# A minibinder against a Bacillota thymidylate synthase

The binder covers a surface of Bacillota thymidylate synthase made of short helices and their connecting loops, where hydrophobic side chains and exposed backbone lie between charged residues. All structures and binding outcomes described here come from a predictive model, and none has been measured.

Target sequence: MKNRLDDVLDRASLRLWFESYHTEETECWVRTSMKPTSGALYYLDVVEEALCFGWIDSTKKRIDDVSYQRLSPRRKNSSWTQLNIQRVLRLQRMGMMTAFGLSIVPPEALDFKIDADILMRIKEDPIVYENFQNMHPLYQKVRLDTIQSVRKDPVHFNKRLDRFIEQTRNNIMYGQWNDNGRLLDD

Starting binder, 66 residues: MRRSRRSRRFERLFREAIKQMERYAEYFGSEEAERLVREAERSGISTYRALDRAMRKFFDIIERSR

Structure prediction before any mutation:
């Protein structure tokens, strides 16, 4: 566990650490919680600060009932999820992204397209198609990305697609897709 | 020596940022963004903060052209 940052307990302190060390260091570990709490960083704040500097969250470890989140630079040629792209776009609008963090985002990642066969499957059922058209564009991108990303595994692809079609028929936007509301624009 | 080392790291980041900006301008077909890339290349940008400001302005243009 390299660079265990036990004294970095607020977002501003984490940003200062990244400003000082993000080009020189290869990992750090921070105390995290899935809820805002004292004595740990809120997980979502950690993810956002890492993205601002071209870093990414990976594994977690528990040590003496404390959850530690590993952060490291994104690897060259790593794939981008639509969730992380939408986080970057929001952070950019807020003026929080750094030049380095932006320099590693490929333009193709901003251009999410629905694969033709999935779109045909959506259109086959008028109820699914109508509900899909009325769903939030952010949900569409994030959810469909989780399906398209496993295309090379037909079993998982079809399972995720079938669930998506069923939930769309029921007019349900399932799963986590908006970072507890942070990604929803006014 | 320290100063020289920081300048070399900044120069690499600057060139990488310019290259990425060029990719964005070409991918989205924005002549306004292309002009900003040319301006940034010729600028005296020498600090991380100034580069961040230039990149932010550039991405505002890209967002308008998407």
């Amino acid at each position: 566990m390299k660079n265990r940052l036990d004294d970095v307990l607020d977002r501003a302190s984490l940003r200062l650490w990244f400003e000082s060390y993000h080009t020189e260091e290869t990992e750090c570990w921070v105390r995290t919680s899935m809820k805002p709490t004292s004595g740990a960083l809120y997980y979502l704040d950690v993810v956002e600060e890492a993205l601002c500097f071209g870093w990414i969250d990976s594994t977690k470890k528990r040590i003496d009932d404390v959850s530690y989140q590993r952060l490291s630079p994104r690897r060259k040629n790593s794939s981008w999820t639509q969730l992380n792209i939408q986080r970057v776009l929001r952070l950019q609008r807020m003026g929080m992204m750094t030049a380095f963090g932006l320099s590693i985002v490929p333009p193709e990642a901003l251009d999410f397209k629905i694969d033709a066969d999935i779109l045909m499957r959506i259109k086959e059922d008028p109820i699914v198609y109508e509900n899909f058209q009325n769903m939030h564009p952010l949900y569409q991108k994030v959810r469909l990305d989780t399906i398209q990303s496993v295309r090379k595994d037909p079993v998982h692809f079809n399972k995720r697609l079938d669930r998506f079609i069923e939930q769309t028929r029921n007019n349900i936007m399932y799963g986590q897709w908006n970072d507890n509301g942070r990604l929803l624009d006014d | 020596m320290r100063r020289s080392r920081r300048s070399r790291r900044f120069e690499r980041l600057f060139r990488e940022a310019i290259k990425q900006m060029e990719r964005y301008a070409e991918y989205f077909g924005s002549e306004e963004a292309e002009r900003l890339v040319r301006e940034a290349e010729r600028s005296g940008i020498s600090t991380y903060r100034a580069l961040d400001r230039a990149m932010r302005k550039f991405f505002d243009i890209i967002e308008r052209s998407r």

The binder meets the target mainly through its first and third helices. Mutations always refer to the binder, and each trial is compared with the reference, the best design up to that point.

## The Pro107 patch and its surroundings

From what the model says, Y27E likely diminishes binding greatly. In the reference, binder Tyr27 lies against target Pro107, Glu108 and Asp111 and hydrogen bonds to the aspartate. The variant cannot be placed reliably, plausibly because glutamate removes the ring and brings negative charge to an acidic patch.

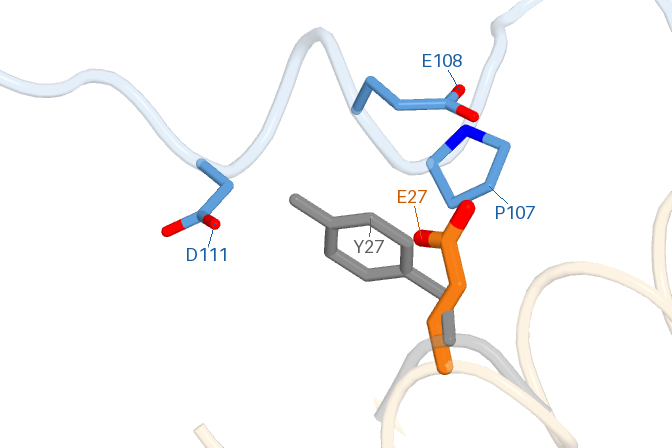
Y27E laid onto the earlier pose beside target Pro107, Glu108 and Asp111, with the old side chain gray, the new one orange and target residues blue. The close-ups each come from a single predicted structure, whose polar contacts are dashed; the description keeps to bonds found in a majority of the models.

The next trial assesses Y27V/F59H, which is predicted to underperform the reference by a wide margin. Valine is probably too short to cover target Pro107, while histidine is more polar than the phenylalanine that meets target Gln92 and Leu102. No dependable pose emerges, and either mutation could be responsible.

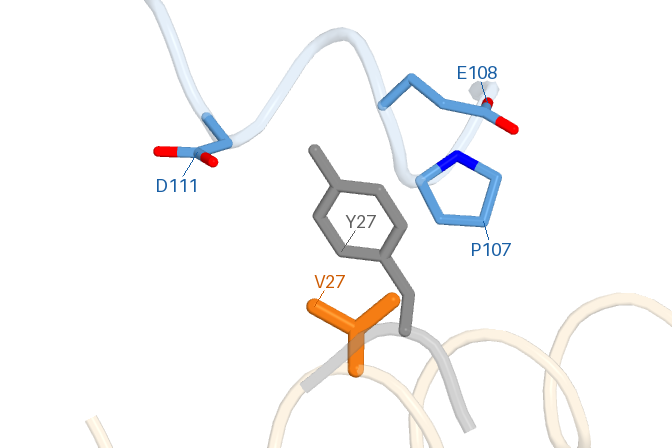
Y27V beside target Pro107, Glu108 and Asp111.

For the Y24R/R56Q/F59Y/R66E variant, modelled binding deteriorates sharply. Binder Tyr24 normally rests on target Val105, Pro106, Pro107 and Leu110, a nonpolar surface that would seem to suit arginine poorly. However, the other mutations alter residues touching target Gln92, Gly95, Leu102 and Leu110, and the uncertain pose leaves the cause open.

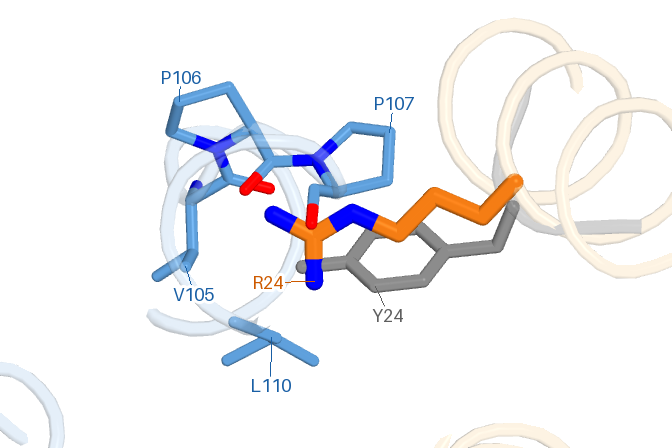
Y24R laid onto the earlier pose beside target Val105, Pro106, Pro107 and Leu110.

The R23H/M55I substitutions reduce predicted affinity. Binder Arg23 leans on target Pro107 and forms a salt bridge with Glu108, which the shorter, mostly neutral histidine is unlikely to keep. Isoleucine adds a branch where binder Met55 meets target Ala99 and Leu102. The pose is again unresolved, and the effects cannot be separated.

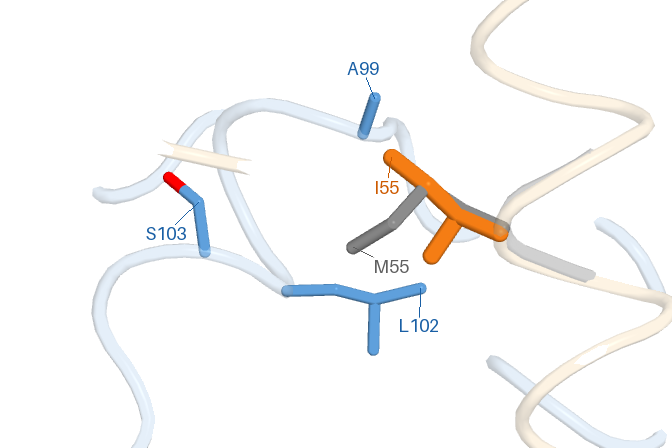
M55I laid onto the earlier pose beside target Ala99, Leu102 and Ser103.

R9K/F28K/M55L/F59W seems, in the model, to diminish affinity severely. The mutations shorten the partner of target Glu24 in a salt bridge, put a charge where binder Phe28 covers target Leu110, and reshape the side chains around target Leu102. Without a trustworthy pose, none can be singled out.

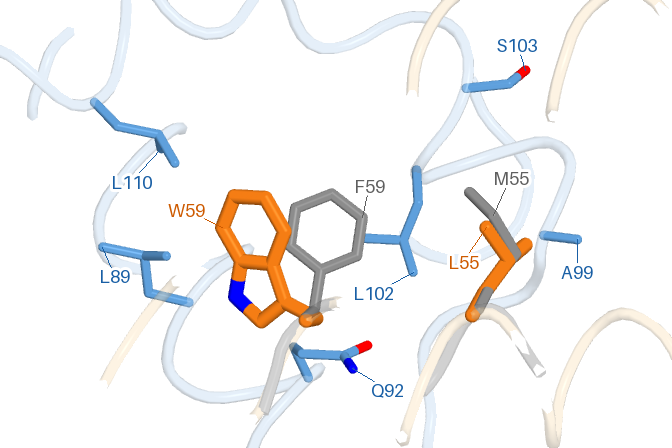
M55L/F59W laid onto the earlier pose near target Leu89, Gln92, Ala99 and Leu102.

According to the model, R23S likely weakens binding greatly. Serine has neither the length to lie along target Pro107 nor the charge to pair with Glu108, and the binder finds no convincing placement. Because this mutation stands alone, it shows that the prediction depends on binder Arg23.

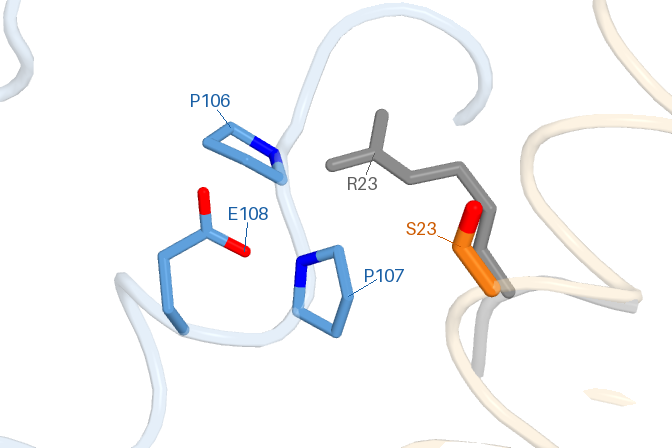
R23S beside target Pro106, Pro107 and Glu108.

## Binder positions 24 and 27

With Y24W, the binder is predicted to outperform the reference. Tryptophan keeps tyrosine's hydrogen bond to the backbone of target Val105 and its contact with Pro107, while trading Pro106 and Leu110 for Leu102. Binder Phe59 also gains target Leu89. The larger ring probably fills this hydrophobic surface better while still donating a hydrogen bond, and the variant becomes the reference.

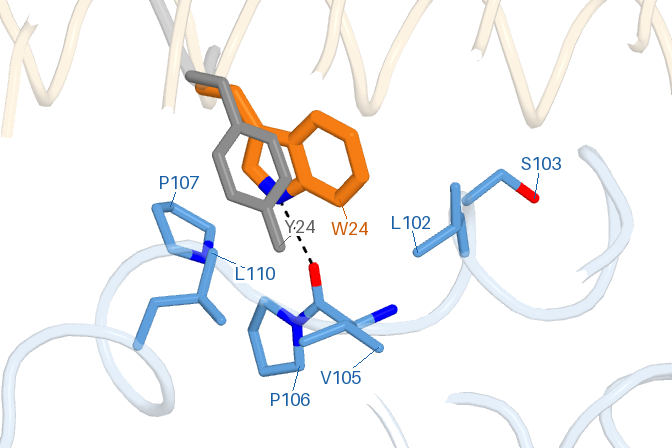
Y24W among target Leu102, Val105, Pro107 and Leu110.

For the Y27K variant, computed binding deteriorates greatly. Lysine still touches target Pro107 and makes a salt bridge with Asp111, but gives up Glu108. Binder Trp24 exchanges target Leu102 for Leu110, binder Phe28 leaves Pro107, and binder Asp52 loses its hydrogen bond to the Ala99 backbone. A complementary charge apparently cannot replace the ring.

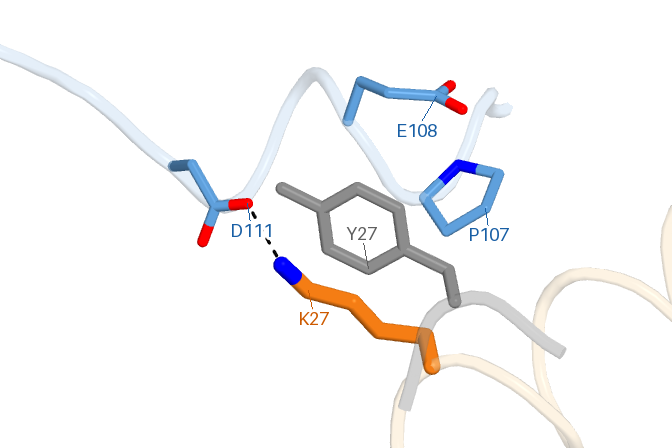
Y27K beside target Pro107, Glu108 and Asp111.

The Y27F substitution enhances predicted affinity and is carried forward. Phenylalanine stays against target Pro107 and Glu108 without the hydrogen bond to Asp111, suggesting that the ring matters more than the hydroxyl. The pose also shifts: binder Trp24 gains target Leu110 and a hydrogen bond to the Ser103 backbone, and binder Tyr48 bonds to target His22. Binder Gln20 loses its bond to Ser103, and binder Phe28 leaves Pro107 and Leu110.

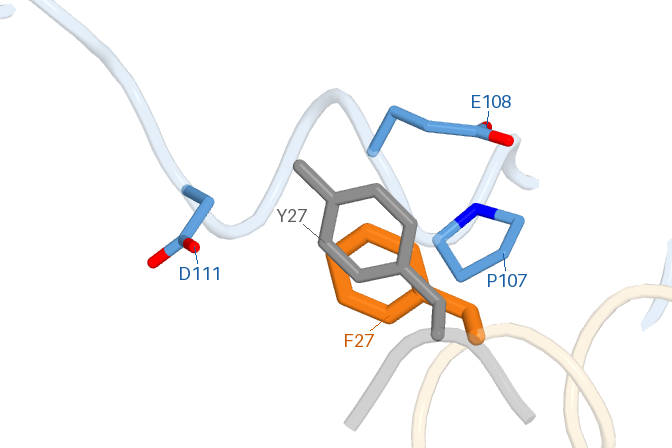
Y27F beside target Pro107, Glu108 and Asp111.

F27L appears to lower modelled affinity drastically. Leucine is hydrophobic too, yet the contacts with target Pro107 and Glu108 give way to an ill-defined pose. Together with the other variants here, this points to a need for a flat aromatic face, which stacks well on proline.

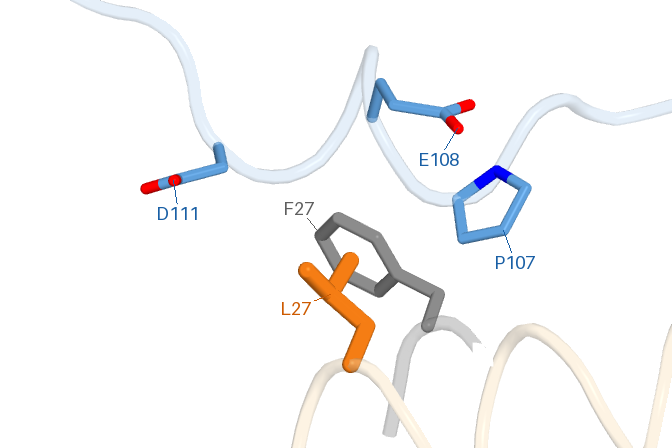
F27L beside target Pro107, Glu108 and Asp111.

## The face around Ala99 and Phe100

From what the model says, L13M/Q20G/D52E/K57R likely enhances binding, and all four mutations enter the reference. Binder Met13 keeps leucine's contacts with target Thr23 and Phe100. Gly20 only grazes target Ser103, whereas glutamine lay against Ser103 and Ile104, and neither Glu52 nor Arg57 holds a lasting contact. Binder Ala17 now reaches target Phe100 and binder Arg6 reaches target Glu24, although the new hydrogen bonds to Ser103 and His22 disappear. Closer seating over Phe100 may help, but no single mutation can be credited.

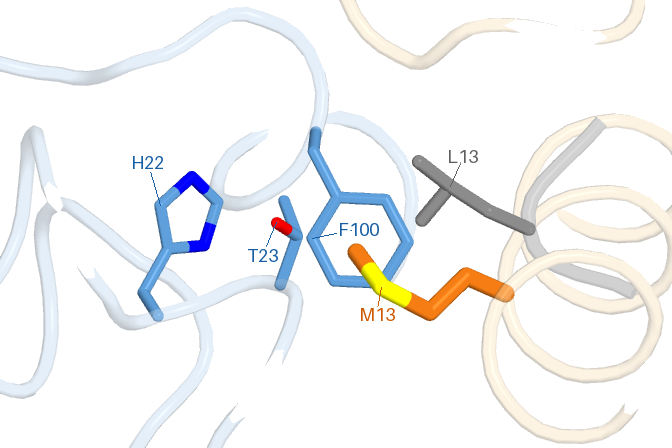
L13M beside target His22, Thr23 and Phe100.

E16Q/M55A is also predicted to outperform the reference, which it replaces. Like the glutamate before it, binder Gln16 only brushes target Lys76, Phe100 and Ile104, now with Arg74 as well. Ala55 keeps target Ala99 but releases Phe100. Binder Glu52 settles against target Thr98 and hydrogen bonds to the Ala99 backbone, while binder Phe28 regains Leu110. The smaller alanine may let the third helix approach more closely, though its effect is not isolated.

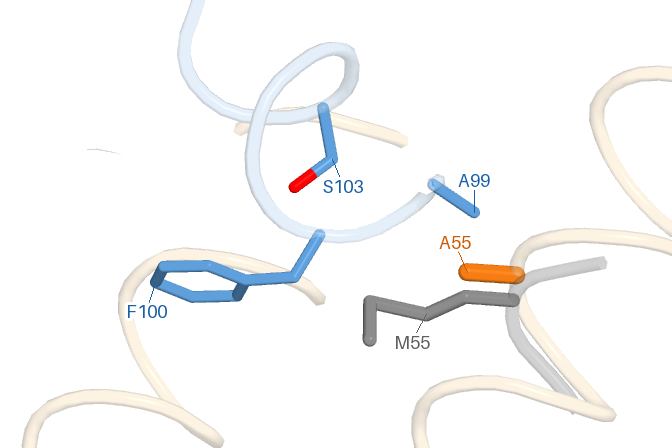
M55A beside target Ala99, Phe100 and Ser103.

For the R8P/F10I variant, predicted binding persists essentially unchanged, and the reference is kept. Binder position 8 stays clear of the target with either residue. Ile10 touches target Thr23, which phenylalanine did not, without evident benefit.

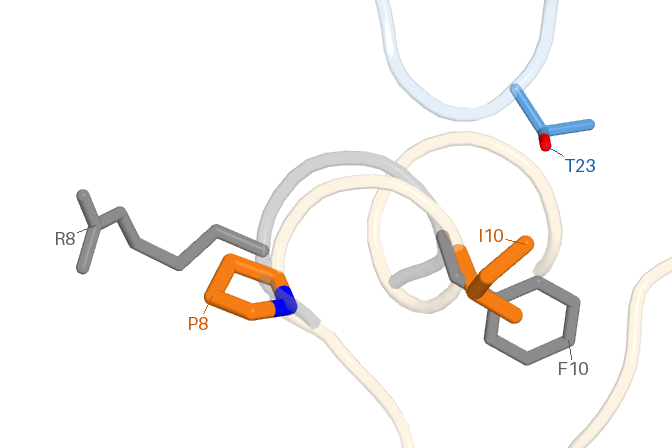
R8P/F10I, with target Thr23.

The E52L substitution reduces computed affinity. Binder Glu52 lies against target Thr98 and Ala99 and hydrogen bonds to the backbone of Ala99 and Phe100. Leucine touches Ala99 and Phe100, and binder Gln16 moves onto target Ile104, but the hydrogen bonds are gone. A carboxylate probably suits this spot because it can satisfy exposed backbone amides at the start of a helix.

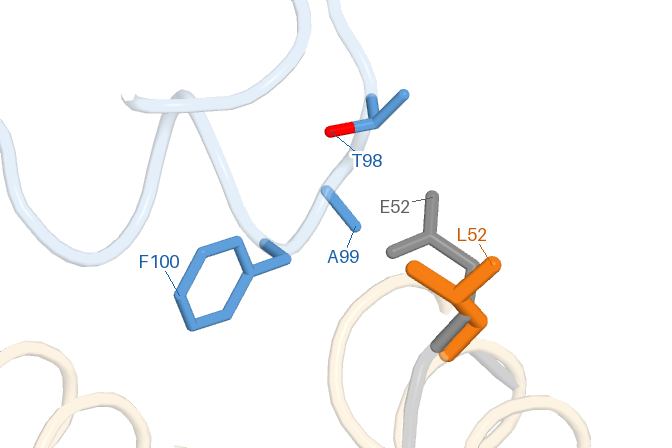
E52L beside target Thr98, Ala99 and Phe100.

## The edges of the interface

R23F/R56W seems to diminish predicted affinity greatly. Phenylalanine might cover target Pro106 and Pro107 as binder Arg23 does, but cannot form its salt bridge with Glu108. Tryptophan adds bulk where binder Arg56 meets target Ala99. No reliable pose results; the lost charge fits the earlier trials at position 23, although tryptophan may contribute.

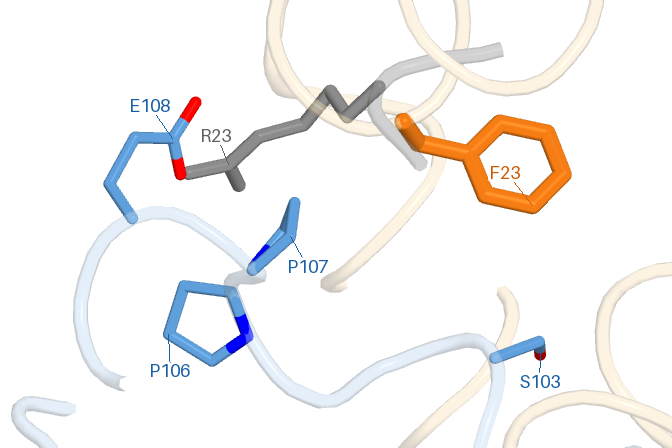
R23F laid onto the earlier pose beside target Pro106, Pro107 and Glu108.

In the model, E11N/A50E likely has no appreciable effect on binding, and it is not retained. Neither position engages the target before or after, which probably explains the tolerance. Binder Gln16 gains contact with target Ile104 to no clear advantage.

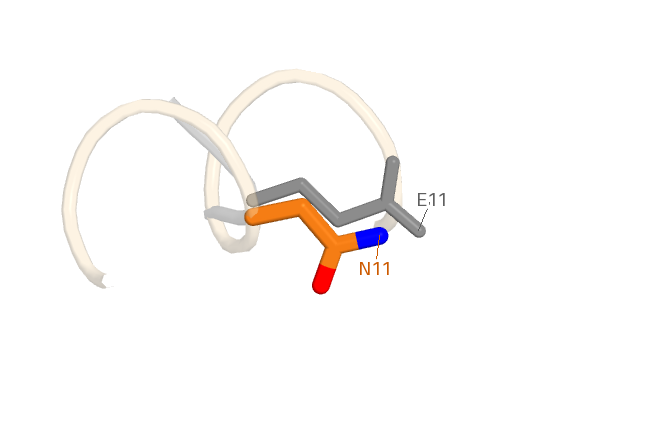
E11N, with no target residue close enough to be drawn.

Assessed alone, F10I is predicted to perform like the reference, which stays in place. Isoleucine again reaches target Thr23 where phenylalanine made no regular contact, and binder Gln16 meets target Ile104. These peripheral contacts appear to add little.

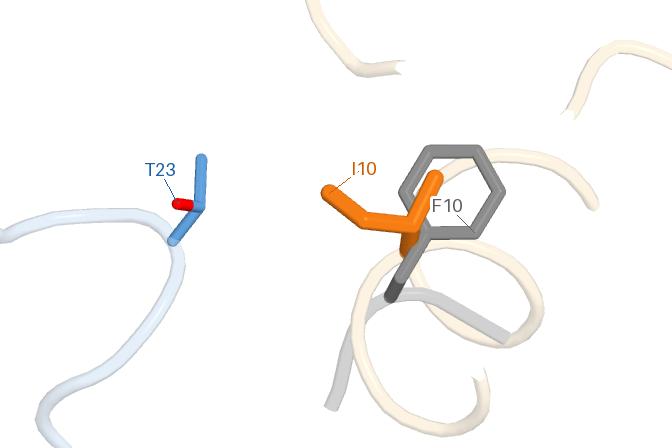
F10I beside target Thr23.

## What the target wants from a binder

The best design carries L13M/E16Q/Q20G/Y24W/Y27F/D52E/M55A/K57R and is predicted to bind far better than the starting design, with a confidently modelled interface.

Final binder: MRRSRRSRRFERMFRQAIKGMERWAEFFGSEEAERLVREAERSGISTYRALERAARRFFDIIERSR

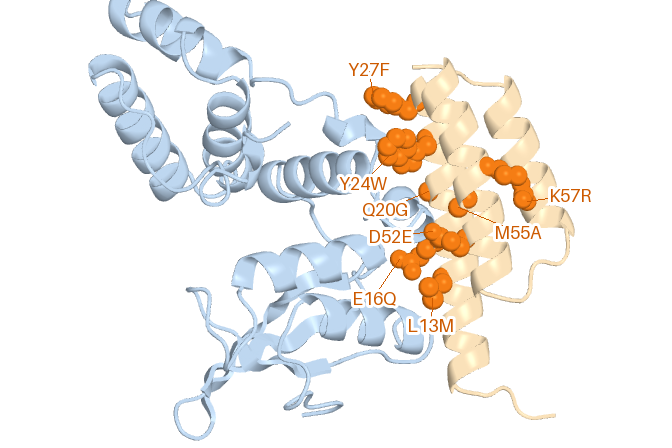
The final complex, with the target pale blue, the binder pale orange and side chains that differ from the start as orange spheres.

The predictions favor a cluster of three binder residues around target Pro107. Position 23 needs a long, positive side chain, arginine here, that can cross the prolines and pair with Glu108. Position 24 does best with tryptophan, which covers Leu102, Val105, Pro107 and Leu110 and hydrogen bonds to the Val105 backbone. Position 27 needs an aromatic ring, with phenylalanine preferred to tyrosine.

Around target Ala99 and Phe100, the predictions favor a hydrogen bond acceptor such as glutamate at binder position 52. Binder Met13, Ala17 and Tyr48 surround Phe100, Ala55 and Arg56 meet Ala99, and Phe28 and Phe59 cover Leu110 and Leu102 respectively. None of these supporting residues is tested alone, so the preference for small side chains at positions 20 and 55 also remains tentative.

Binder positions 8, 10, 11 and 50 tolerate the mutations tried. The changes to avoid, on these predictions, are removing the arginine at 23, placing a charged or aliphatic residue at 27, and trading the backbone hydrogen bonds at 52 for hydrophobic contact.